An arginine on a loop of the target, a pyridoxamine 5'-phosphate oxidase N-terminal domain-containing protein from Micromonosporaceae, lay where the heavy and light chains of the starting antibody Fv met. All structures and binding effects described here were computed, and none was tested experimentally.

Target sequence: MRTGEQAIGAESDLCHVGHWLAEVQEATFRRARPATEGAYPPENRMSGPQLVAQLTSGRYGVLATSRTDGRPHAVPTGLVLHHRSVWLPVTGGAVRLANVAAHPWASVVMIEGDGPTHALVILEGPAVVDRPDQGVLRTARQEMSWASSWIRLSPEKVFSYAGSALRSA

Starting design: VH: EVQLVQSGAEVKKPGESLKISCKGSGYDFTEHDIGWVRQMPGKGLEWMGIINPLVSTTRYSPSFQGQVTISADKSISTAYLQWSSLKASDTAMYYCARVDNWWLNFEFWGQGTLVTVSS VL: DIQMTQSPSSLSASVGDRVTITCRASQSISDDVNWYQQKPGKAPKLLIYAASKLQSGVPSRFSGSGSGTDFTLTISSLQPEDFATYYCQQDERTPWTFGQGTKVEVK

A model of the two together, with the target as the first chain:
């Protein structure tokens, strides 16, 4: 057991976040309609560690927001997992900033692979335009230097699917 | 060249309202937060709060929450600091400064607006 | 809120002296400390950010060090234009508190 180091603290934070994401996913499926539950068999749902791995992979997702008139808006997005939030980098003047300010809810979808290697994560929840702290910015500086604004998503629903090649036995 | 130009010095009486301004130029005003910093006579610097001028969202220091209003008008690249009812203890120099998006420091500062509140 | 405590509150020095100013945070803030110089009647000027990174255009006689809770600003050889008040500031989390300042005066 390692203690007192920055790396150990970072690992402990991600472990807590993984547990929390797994709990949100469990609650999500407890309330899901049967058709939705059937699309995500229990044996295919990602564990907390798998969810963290997907959300820290550096891969892009799709951010969906609602315009003031209700029409959907969807764009590619990077993301940073930090504590119990997902931070989404944004360019200045982007439509999604105004959308979230008016309608504080968003969805993020990450999809890759096919068949046995298919991996899917969907996060839904309250979203706000917010200023990241240094923890987020330390992660973002090398990959998201173009971002001038940020959206913070607090996941209240989590759906996931891992194909047979990705499942732990 | 990035510049922040503040409105001129103000002499006011207790109970009066006041709105001071900070106009940004030389950059896209909506791409950076604007912070406000108070310096009471002979005292140090105090962070008051920040605003995202694109969407007008704010964050205040607890010491100033409910005491001032920070706002912006992005169509004229201007941020504001406002009091509904001034007190003598509001006598201070007020600076605006541009927040760096990556390091969160204040590289660019306005020249300051001196506010004097006395009976 | 994170308190930033500077020491000393003032010091007297001569041109050519090595000057050291310290700043202590009430809780760990990694390297999220800025240092500013302020001369009377002027806005503050950024010298150092991220504890040790020298801002563009700032002379190399200025340096910063530290992480966690203890931070230092050093002027290796004081120049006449360096007589001023110096402030540390944390930007780890809001409110982005300043230290109380250190006045560097002519001996």
């Amino acid at each position: 057991m390692r203690t007192g180091e920055q790396a150990i603290g970072a690992e402990s934070d991600l472990c807590h976040v993984g547990h929390w994401l797994a709990e949100v996913q469990e609650a999500t499926f407890r309330r899901a309609r049967p058709a939705t539950e059937g699309a995500y068999p229990p044996e295919n749902r990602m564990s907390g560690p798998q969810l963290v791995a997907q959300l820290t992979s550096g891969r892009y997702g799709v951010l969906a927001t609602s315009r003031t008139d209700g029409r959907p808006h969807a764009v590619p997005t990077g993301l940073v997992l930090h504590h119990r939030s997902v931070w989404l980098p944004v360019t200045g003047g982007a439509v999604r900033l105004a959308n979230v300010a008016a309608h504080p809810w968003a969805s993020v979808v990450m999809i890759e692979g096919d068949g046995p290697t298919h991996a899917l994560v969907i996060l839904e929840g309250p979203a706000v335009v917010d200023r990241p702290d240094q923890g987020v910015l330390r992660t973002a500086r090398q990959e998201m230097s173009w971002a001038s604004s940020w959206i913070r998503l607090s996941p209240e629903k989590v759906f996931s699917y891992a194909g047979s090649a990705l499942r732990s036995a | 060249e990035v510049q922040l130009v503040q409105s001129g010095a103000e002499v006011k009486k207790p109970g009066e309202s006041l709105k001071i301004s900070c106009k940004g130029s030389g950059y896209d005003f909506t791409e950076h937060d604007i912070g406000w910093v108070r310096q009471m006579p002979g005292k140090g610097l105090e962070w008051m709060g920040i605003i995202n001028p694109l969407v007008s969202t704010t964050r205040y220091s607890p010491s100033f929450q409910g005491q001032v209003t920070i706002s912006a008008d992005k169509s004229i690249s201007t941020a504001y600091l406002q009091w509904s009812s001034l007190k003598a203890s509001d006598t201070a120099m007020y600076y605006c400064a541009r927040v760096d998006n990556w390091w969160l420091n204040f590289e660019f500062w306005g020249q300051g607006t001196l506010v004097t509140v006395s009976s | 809120d994170i308190q930033m405590t500077q020491s000393p509150s003032s010091l007297s020095a001569s041109v050519g002296d090595r000057v050291t100013i310290t700043c202590r945070a009430s809780q760990s803030i990694s390297d999220d400390v800025n240092w500013y110089q302020q001369k009377p009647g002027k806005a503050p000027k950024l010298l150092i950010y991220a504890a040790s990174k020298l801002q563009s255009g700032v002379p190399s006689r200025f340096s910063g060090s530290g992480s966690g809770t203890d931070f230092t600003l050093t002027i290796s050889s004081l120049q006449p234009e360096d007589f001023a008040t110096y402030y540390c500031q944390q930007d780890e989390r809001t409110p982005w508190t300043f230290g109380q300042g250190t006045k560097v005066e002519v001996k």

Numbering runs sequentially along each chain rather than by an antibody scheme, and residues without a heavy-chain or light-chain label belong to the target. That arginine was Arg131. Nearby, a helix presented Gln134 and Arg138 to the light chain, and Leu137 and Arg141 to CDR-H3.

## Mutant 1: heavy-chain 54 and 59

Relative to the starting design, the first incumbent, heavy-chain p.Leu54Phe + p.Arg59His was predicted to bind worse. In CDR-H2, the leucine had rested against Gly93 and Leu97, and the arginine had formed a salt bridge with Asp130. The mutant could not be placed reliably. A mostly neutral histidine may have forfeited the bridge, but the pair did not isolate either mutation.

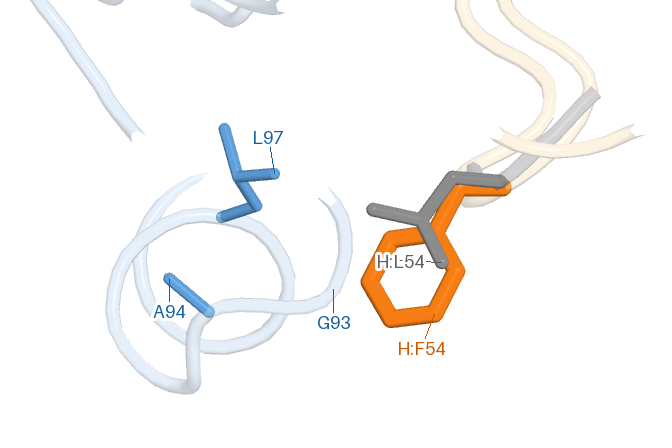
Heavy-chain p.Leu54Phe is shown with the old side chain gray, the new one orange, and target Gly93, Ala94 and Leu97 blue. In every panel, a dashed line is a polar contact in that particular model; the text follows the consensus of the predictions, so the two can differ.

## Mutant 2: heavy-chain 33 and 101

Engineered into the incumbent, heavy-chain p.Asp33Ile + p.Asn101Ile greatly loosened predicted binding. The CDR-H1 aspartate had paired with Arg131, while the CDR-H3 asparagine had lain against Ser148. No dependable structure emerged, though leaving Arg131 facing a hydrocarbon instead of an acid was a plausible cost.

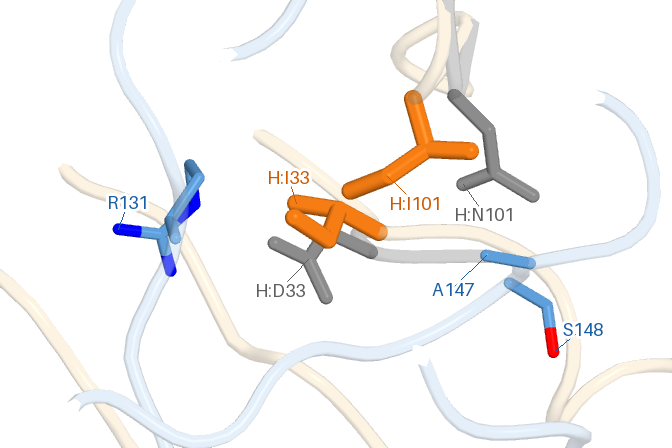
Heavy-chain p.Asp33Ile + p.Asn101Ile is overlaid on the earlier pose beside Arg131, Ala147 and Ser148.

## Mutant 3: heavy-chain 33 and light-chain 32

Heavy-chain p.Asp33Glu + light-chain p.Asp32Ser was computed to be favorable and became the incumbent. The longer glutamate kept the Arg131 salt bridge and also lay against that residue. In CDR-L1, serine replaced a salt bridge to Arg138 with a hydrogen bond and gave up contact with Gln134. The glutamate's reach may have helped, but either mutation could have produced the gain.

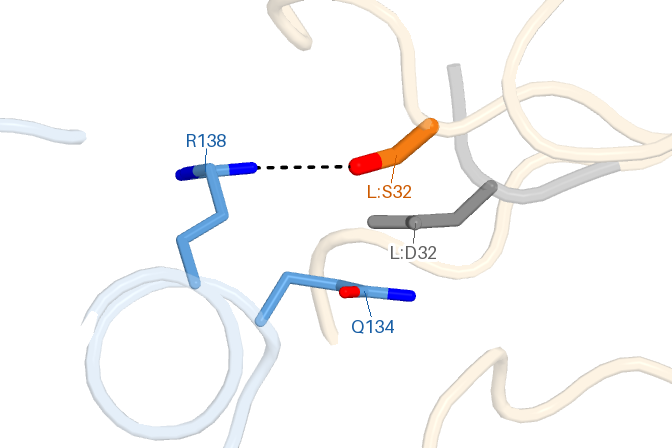
Light-chain p.Asp32Ser is shown with Gln134 and Arg138.

## Mutant 4: heavy-chain 33

When introduced into this binder, heavy-chain p.Glu33Gln severely impaired modeled binding. Glutamine preserved the size of the glutamate that had engaged Arg131 but removed its charge. Although the mutant's pose was uncertain, this single mutation suggested that the salt bridge mattered more than shape alone.

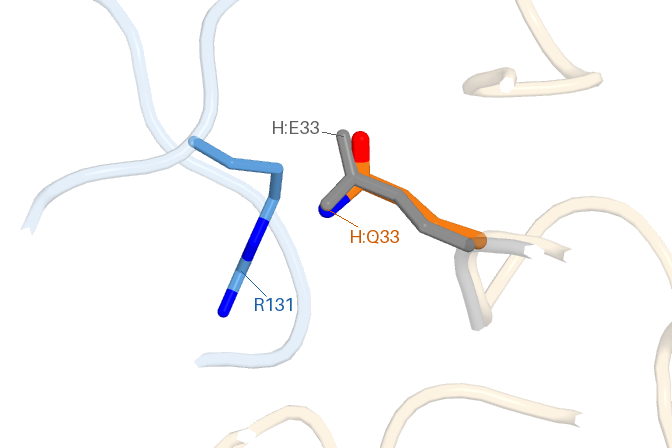
Heavy-chain p.Glu33Gln is shown beside Arg131.

## Mutant 5: light-chain 91 and 92

With light-chain p.Asp91Gly + p.Glu92Asp, predicted affinity went up, and both CDR-L3 mutations were carried forward. Glycine lost its predecessor's hydrogen bond to Gln134 and only grazed it. The new aspartate retained the Arg138 salt bridge and added a backbone-to-backbone hydrogen bond with Gln134.

Elsewhere, light-chain Asp31 gained a salt bridge to Arg138, and heavy-chain Leu104 reached Asp133. Heavy-chain Trp102 lost its hydrogen bond to the Ser145 backbone, while its own backbone gained one to Gln134. The smaller side chains may together have let the helix settle more snugly.

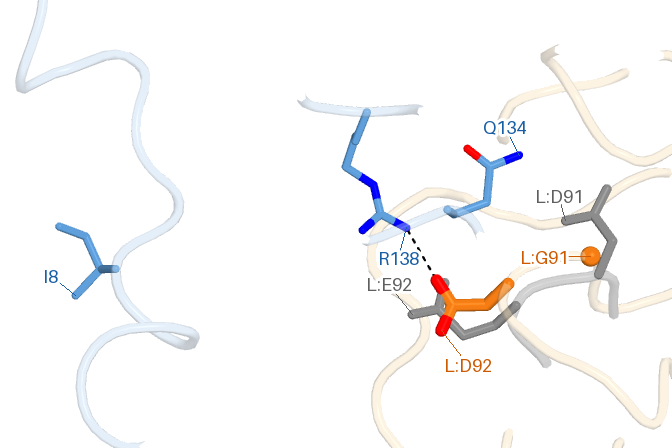
Light-chain p.Asp91Gly + p.Glu92Asp is shown with Ile8, Gln134 and Arg138.

## Mutant 6: heavy-chain 50 and light-chain 92

Heavy-chain p.Ile50Asp + light-chain p.Asp92His brought a large loss of predicted affinity. The isoleucine had only brushed Arg131, whereas the light-chain aspartate had held Gln134 and Arg138. The new contacts could not be established. Losing the acid beside Arg138 was one likely cost, and putting a charge in a hydrophobic position may have been another.

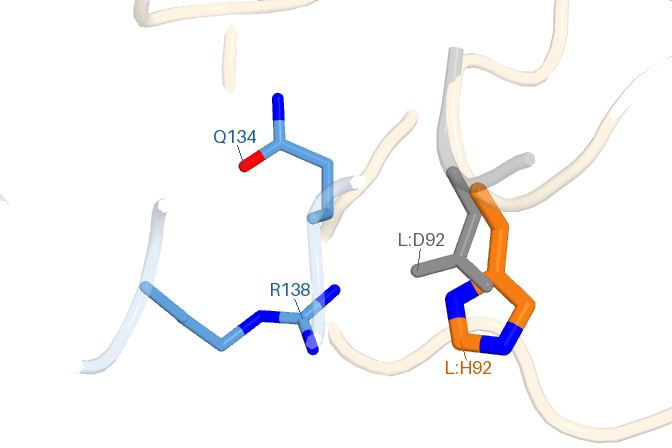
Light-chain p.Asp92His is overlaid on the earlier pose near Gln134 and Arg138.

## Mutant 7: heavy-chain 104 and light-chain 92

Compared with the incumbent, heavy-chain p.Leu104Tyr + light-chain p.Asp92Lys was expected to bind far worse. The CDR-H3 leucine had nestled among Arg131, Asp133, Gln134 and Leu137. Tyrosine may have crowded that space, and lysine may have repelled Arg138, but there was no trustworthy pose to confirm either idea.

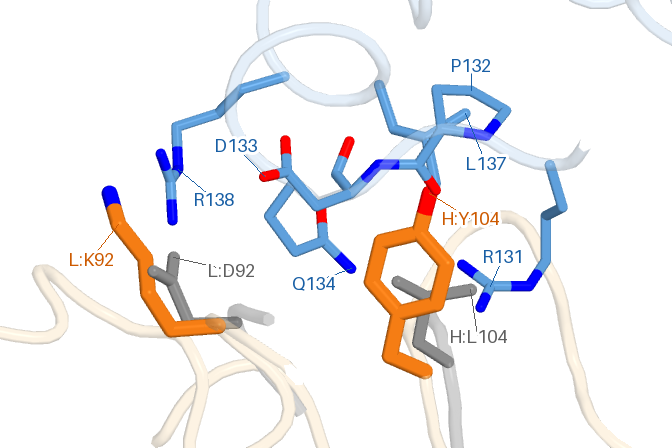
Heavy-chain p.Leu104Tyr + light-chain p.Asp92Lys is overlaid on the earlier pose with Arg131, Asp133, Gln134, Leu137 and Arg138.

## Mutant 8: light-chain 31 and 94

Built into the incumbent, light-chain p.Asp31Ala + p.Thr94Asn sharply weakened computed binding. The aspartate had bridged to Arg138, and the threonine had made glancing contact with Arg131. Alanine removed a negative charge near a basic patch, but with the mutant's placement unresolved, these contacts did not explain so large a loss.

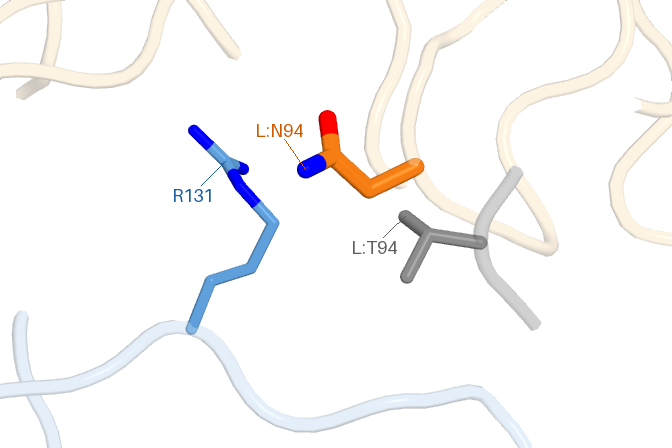
Light-chain p.Thr94Asn is shown beside Arg131.

## Mutant 9: light-chain 30

Light-chain p.Ser30Tyr had essentially no predicted effect and was not kept. Serine had scarcely reached Arg138, whereas tyrosine leaned on both Arg138 and Gln6. The neighboring light-chain Asp31 lost its salt bridge to Arg138, possibly offsetting the added contact.

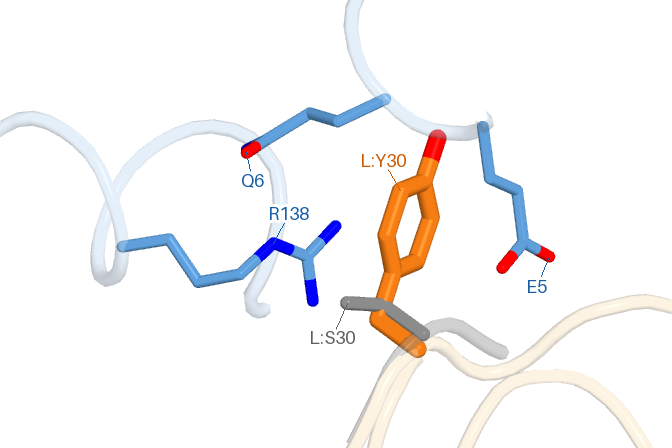
Light-chain p.Ser30Tyr is shown with Glu5, Gln6 and Arg138.

## Mutant 10: light-chain 91 and 92

Introducing light-chain p.Gly91Val + p.Asp92Tyr greatly impaired predicted binding and left no convincing pose. Valine added a branched side chain where glycine had skirted Gln134, and tyrosine removed the acid paired with Arg138. Crowding, lost attraction or both could have been responsible.

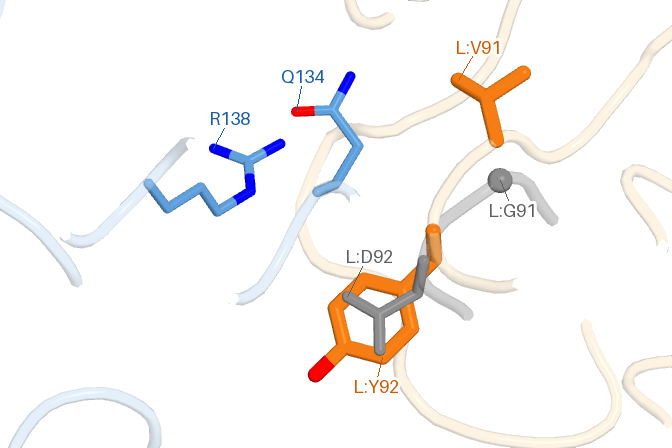
Light-chain p.Gly91Val + p.Asp92Tyr is shown with Gln134 and Arg138.

## Mutant 11: light-chain 32 and 93

Light-chain p.Ser32Tyr + p.Arg93Tyr was modeled as strongly unfavorable. The serine had hydrogen-bonded to Arg138, and the arginine had rested on Asp133. The new arrangement was unclear, but bulky aromatic rings may have fitted poorly against this charged surface.

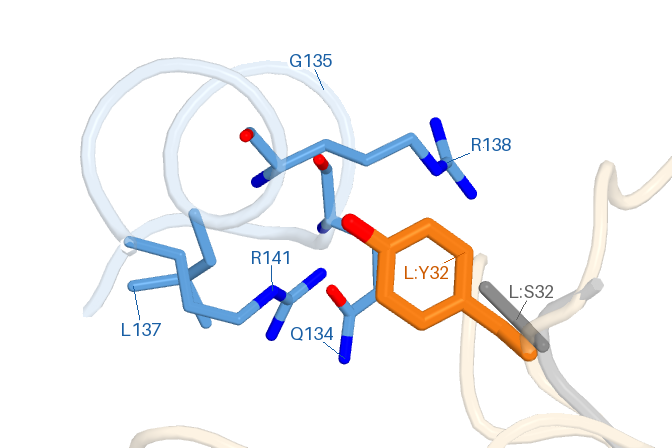
Light-chain p.Ser32Tyr is overlaid on the earlier pose near Gln134, Leu137, Arg138 and Arg141.

## Mutant 12: heavy-chain 104 and light-chain 32

With heavy-chain p.Leu104Met + light-chain p.Ser32Arg, predicted affinity dropped steeply, and no reliable complex emerged. Flexible methionine might not have reproduced leucine's fit between Arg131 and Leu137. Arginine, in place of the serine bonded to Arg138, may have added both crowding and repulsion.

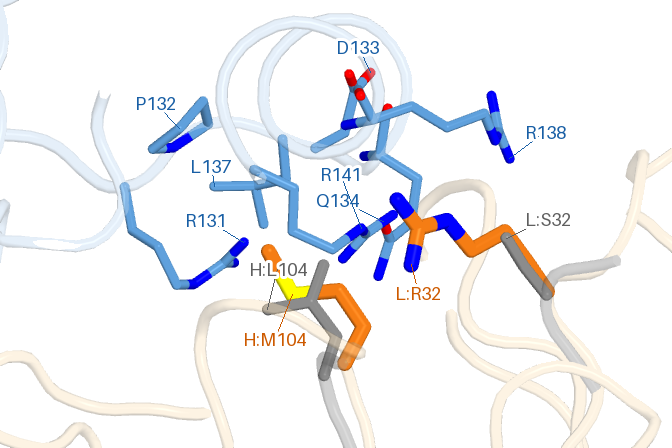
Heavy-chain p.Leu104Met + light-chain p.Ser32Arg is overlaid on the earlier pose with Arg131, Gln134, Leu137, Arg138 and Arg141.

## Mutant 13: heavy-chain 54 and 101

Heavy-chain p.Leu54Ile + p.Asn101Ala gave a predicted affinity loss. Isoleucine traded leucine's faint contacts with Leu97 and Val129 for a faint one with Ser149. Alanine gave up marginal contacts with Leu137 and Ser148, while its backbone hydrogen-bonded to Arg131. Heavy-chain Arg59 no longer sat close to the like-charged Arg131, but light-chain Asp31 lost its Arg138 bridge. These mixed changes offered no clear cause.

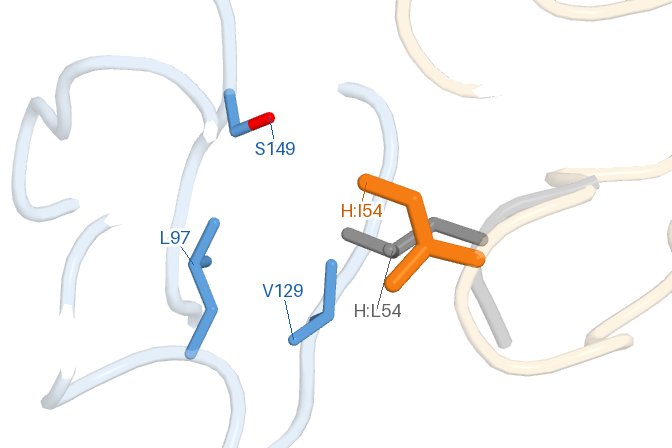
Heavy-chain p.Leu54Ile is shown with Leu97, Val129 and Ser149.

## Mutant 14: heavy-chain 33 and light-chain 91

Relative to the incumbent, heavy-chain p.Glu33Arg + light-chain p.Gly91Gln was predicted to bind far worse. The first mutation reversed the charge facing Arg131, and the second added bulk beside Gln134. The pose was uncertain, but repulsion from Arg131 would fit the earlier losses on removing this acid.

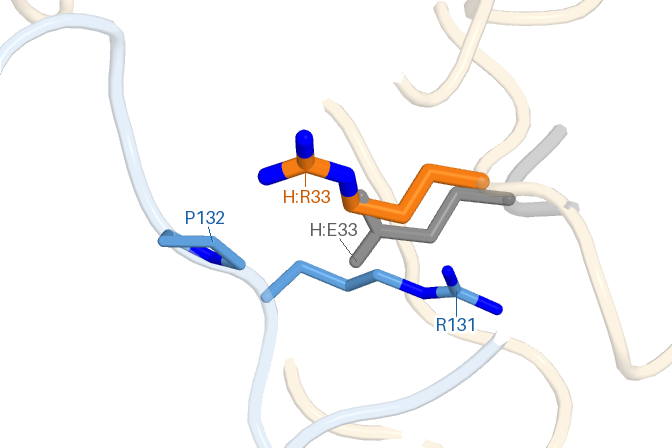
Heavy-chain p.Glu33Arg is shown with Arg131 and Pro132.

## Mutant 15: heavy-chain 31 and light-chain 32

Engineered into the incumbent, heavy-chain p.Glu31Tyr + light-chain p.Ser32His greatly loosened modeled binding and yielded no dependable structure. The glutamate had only skimmed Gly92 and Ser148, while the serine had bonded to Arg138. Histidine, like tyrosine and arginine before it, may have been too large to replace that serine, though each came with a second mutation.

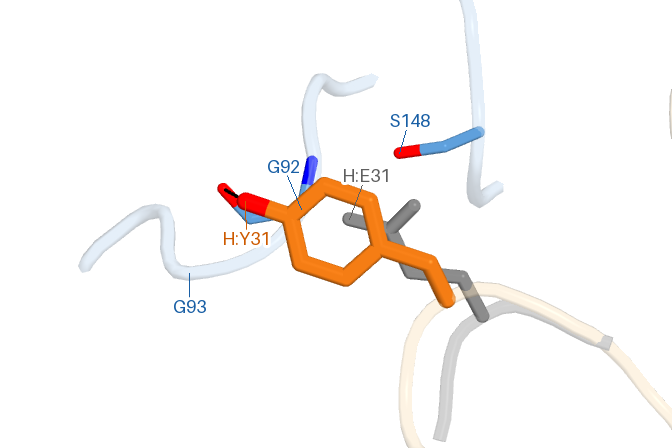
Heavy-chain p.Glu31Tyr is shown with Gly92, Gly93 and Ser148.

## Mutant 16: heavy-chain 54

Heavy-chain p.Leu54Phe alone was predicted to be favorable and became the incumbent. Where leucine had just brushed Leu97 and Val129, phenylalanine lay against Gly93 and Leu97, its broad ring probably covering this patch better. Heavy-chain Ile50 and heavy-chain Val55 gained packing against Arg131 and Leu97, respectively, and heavy-chain Asn52 hydrogen-bonded to Ser149. Heavy-chain Arg59 was relieved of its proximity to Arg131, while heavy-chain Leu104 lost Asp133 and light-chain Asp31 lost its Arg138 bridge.

This result cast suspicion on heavy-chain p.Arg59His in mutant 1, although the background had since changed.

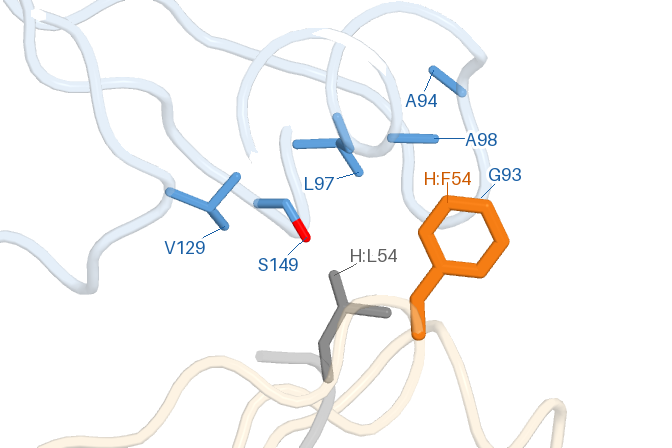
Heavy-chain p.Leu54Phe is shown with Gly93, Leu97, Val129 and Ser149.

## The resulting design

Mutant 16 was the overall best and was predicted to bind far better than the start, with a confidently modeled interface. It carried heavy-chain p.Asp33Glu + p.Leu54Phe and light-chain p.Asp32Ser + p.Asp91Gly + p.Glu92Asp.

Final design: VH: EVQLVQSGAEVKKPGESLKISCKGSGYDFTEHEIGWVRQMPGKGLEWMGIINPFVSTTRYSPSFQGQVTISADKSISTAYLQWSSLKASDTAMYYCARVDNWWLNFEFWGQGTLVTVSS VL: DIQMTQSPSSLSASVGDRVTITCRASQSISDSVNWYQQKPGKAPKLLIYAASKLQSGVPSRFSGSGSGTDFTLTISSLQPEDFATYYCQQGDRTPWTFGQGTKVEVK

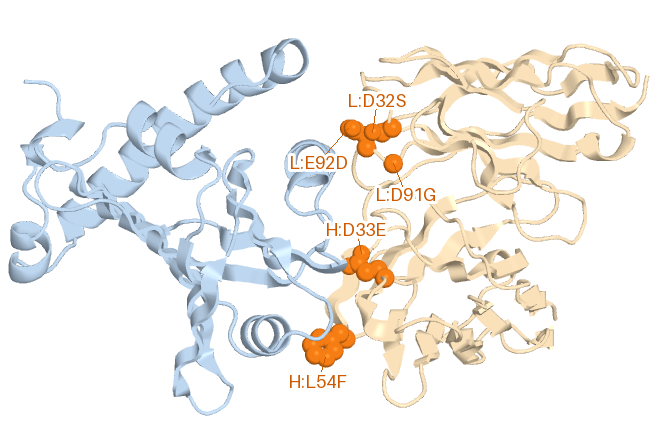
The whole final complex is shown with the target pale blue, the binder pale orange, and side chains that differ from the start as orange spheres.

The predictions favored acids facing the target's arginines: glutamate at heavy-chain 33 for Arg131 and aspartate at light-chain 92 for Arg138. Only the former was tested by a single mutation. Beside Gln134 and Arg138, they favored small residues, light-chain Ser32 and light-chain Gly91. Over Gly93 and Leu97, they preferred an aromatic ring at heavy-chain 54.

The modeled interface also rested on heavy-chain Leu104 against Arg131, Gln134 and Leu137, on heavy-chain Arg59 paired with Asp130, and on heavy-chain Trp102, which was never mutated and spread across a surface including Leu137, Arg141, Met144 and Trp150. The Arg138 bridge from light-chain Asp31 appeared dispensable. The predictions argued most directly against neutralizing heavy-chain 33 and, from paired mutations, against removing the acid at light-chain 92, placing positive charge opposite Arg131 or Arg138, or adding bulk at light-chain 32 and 91.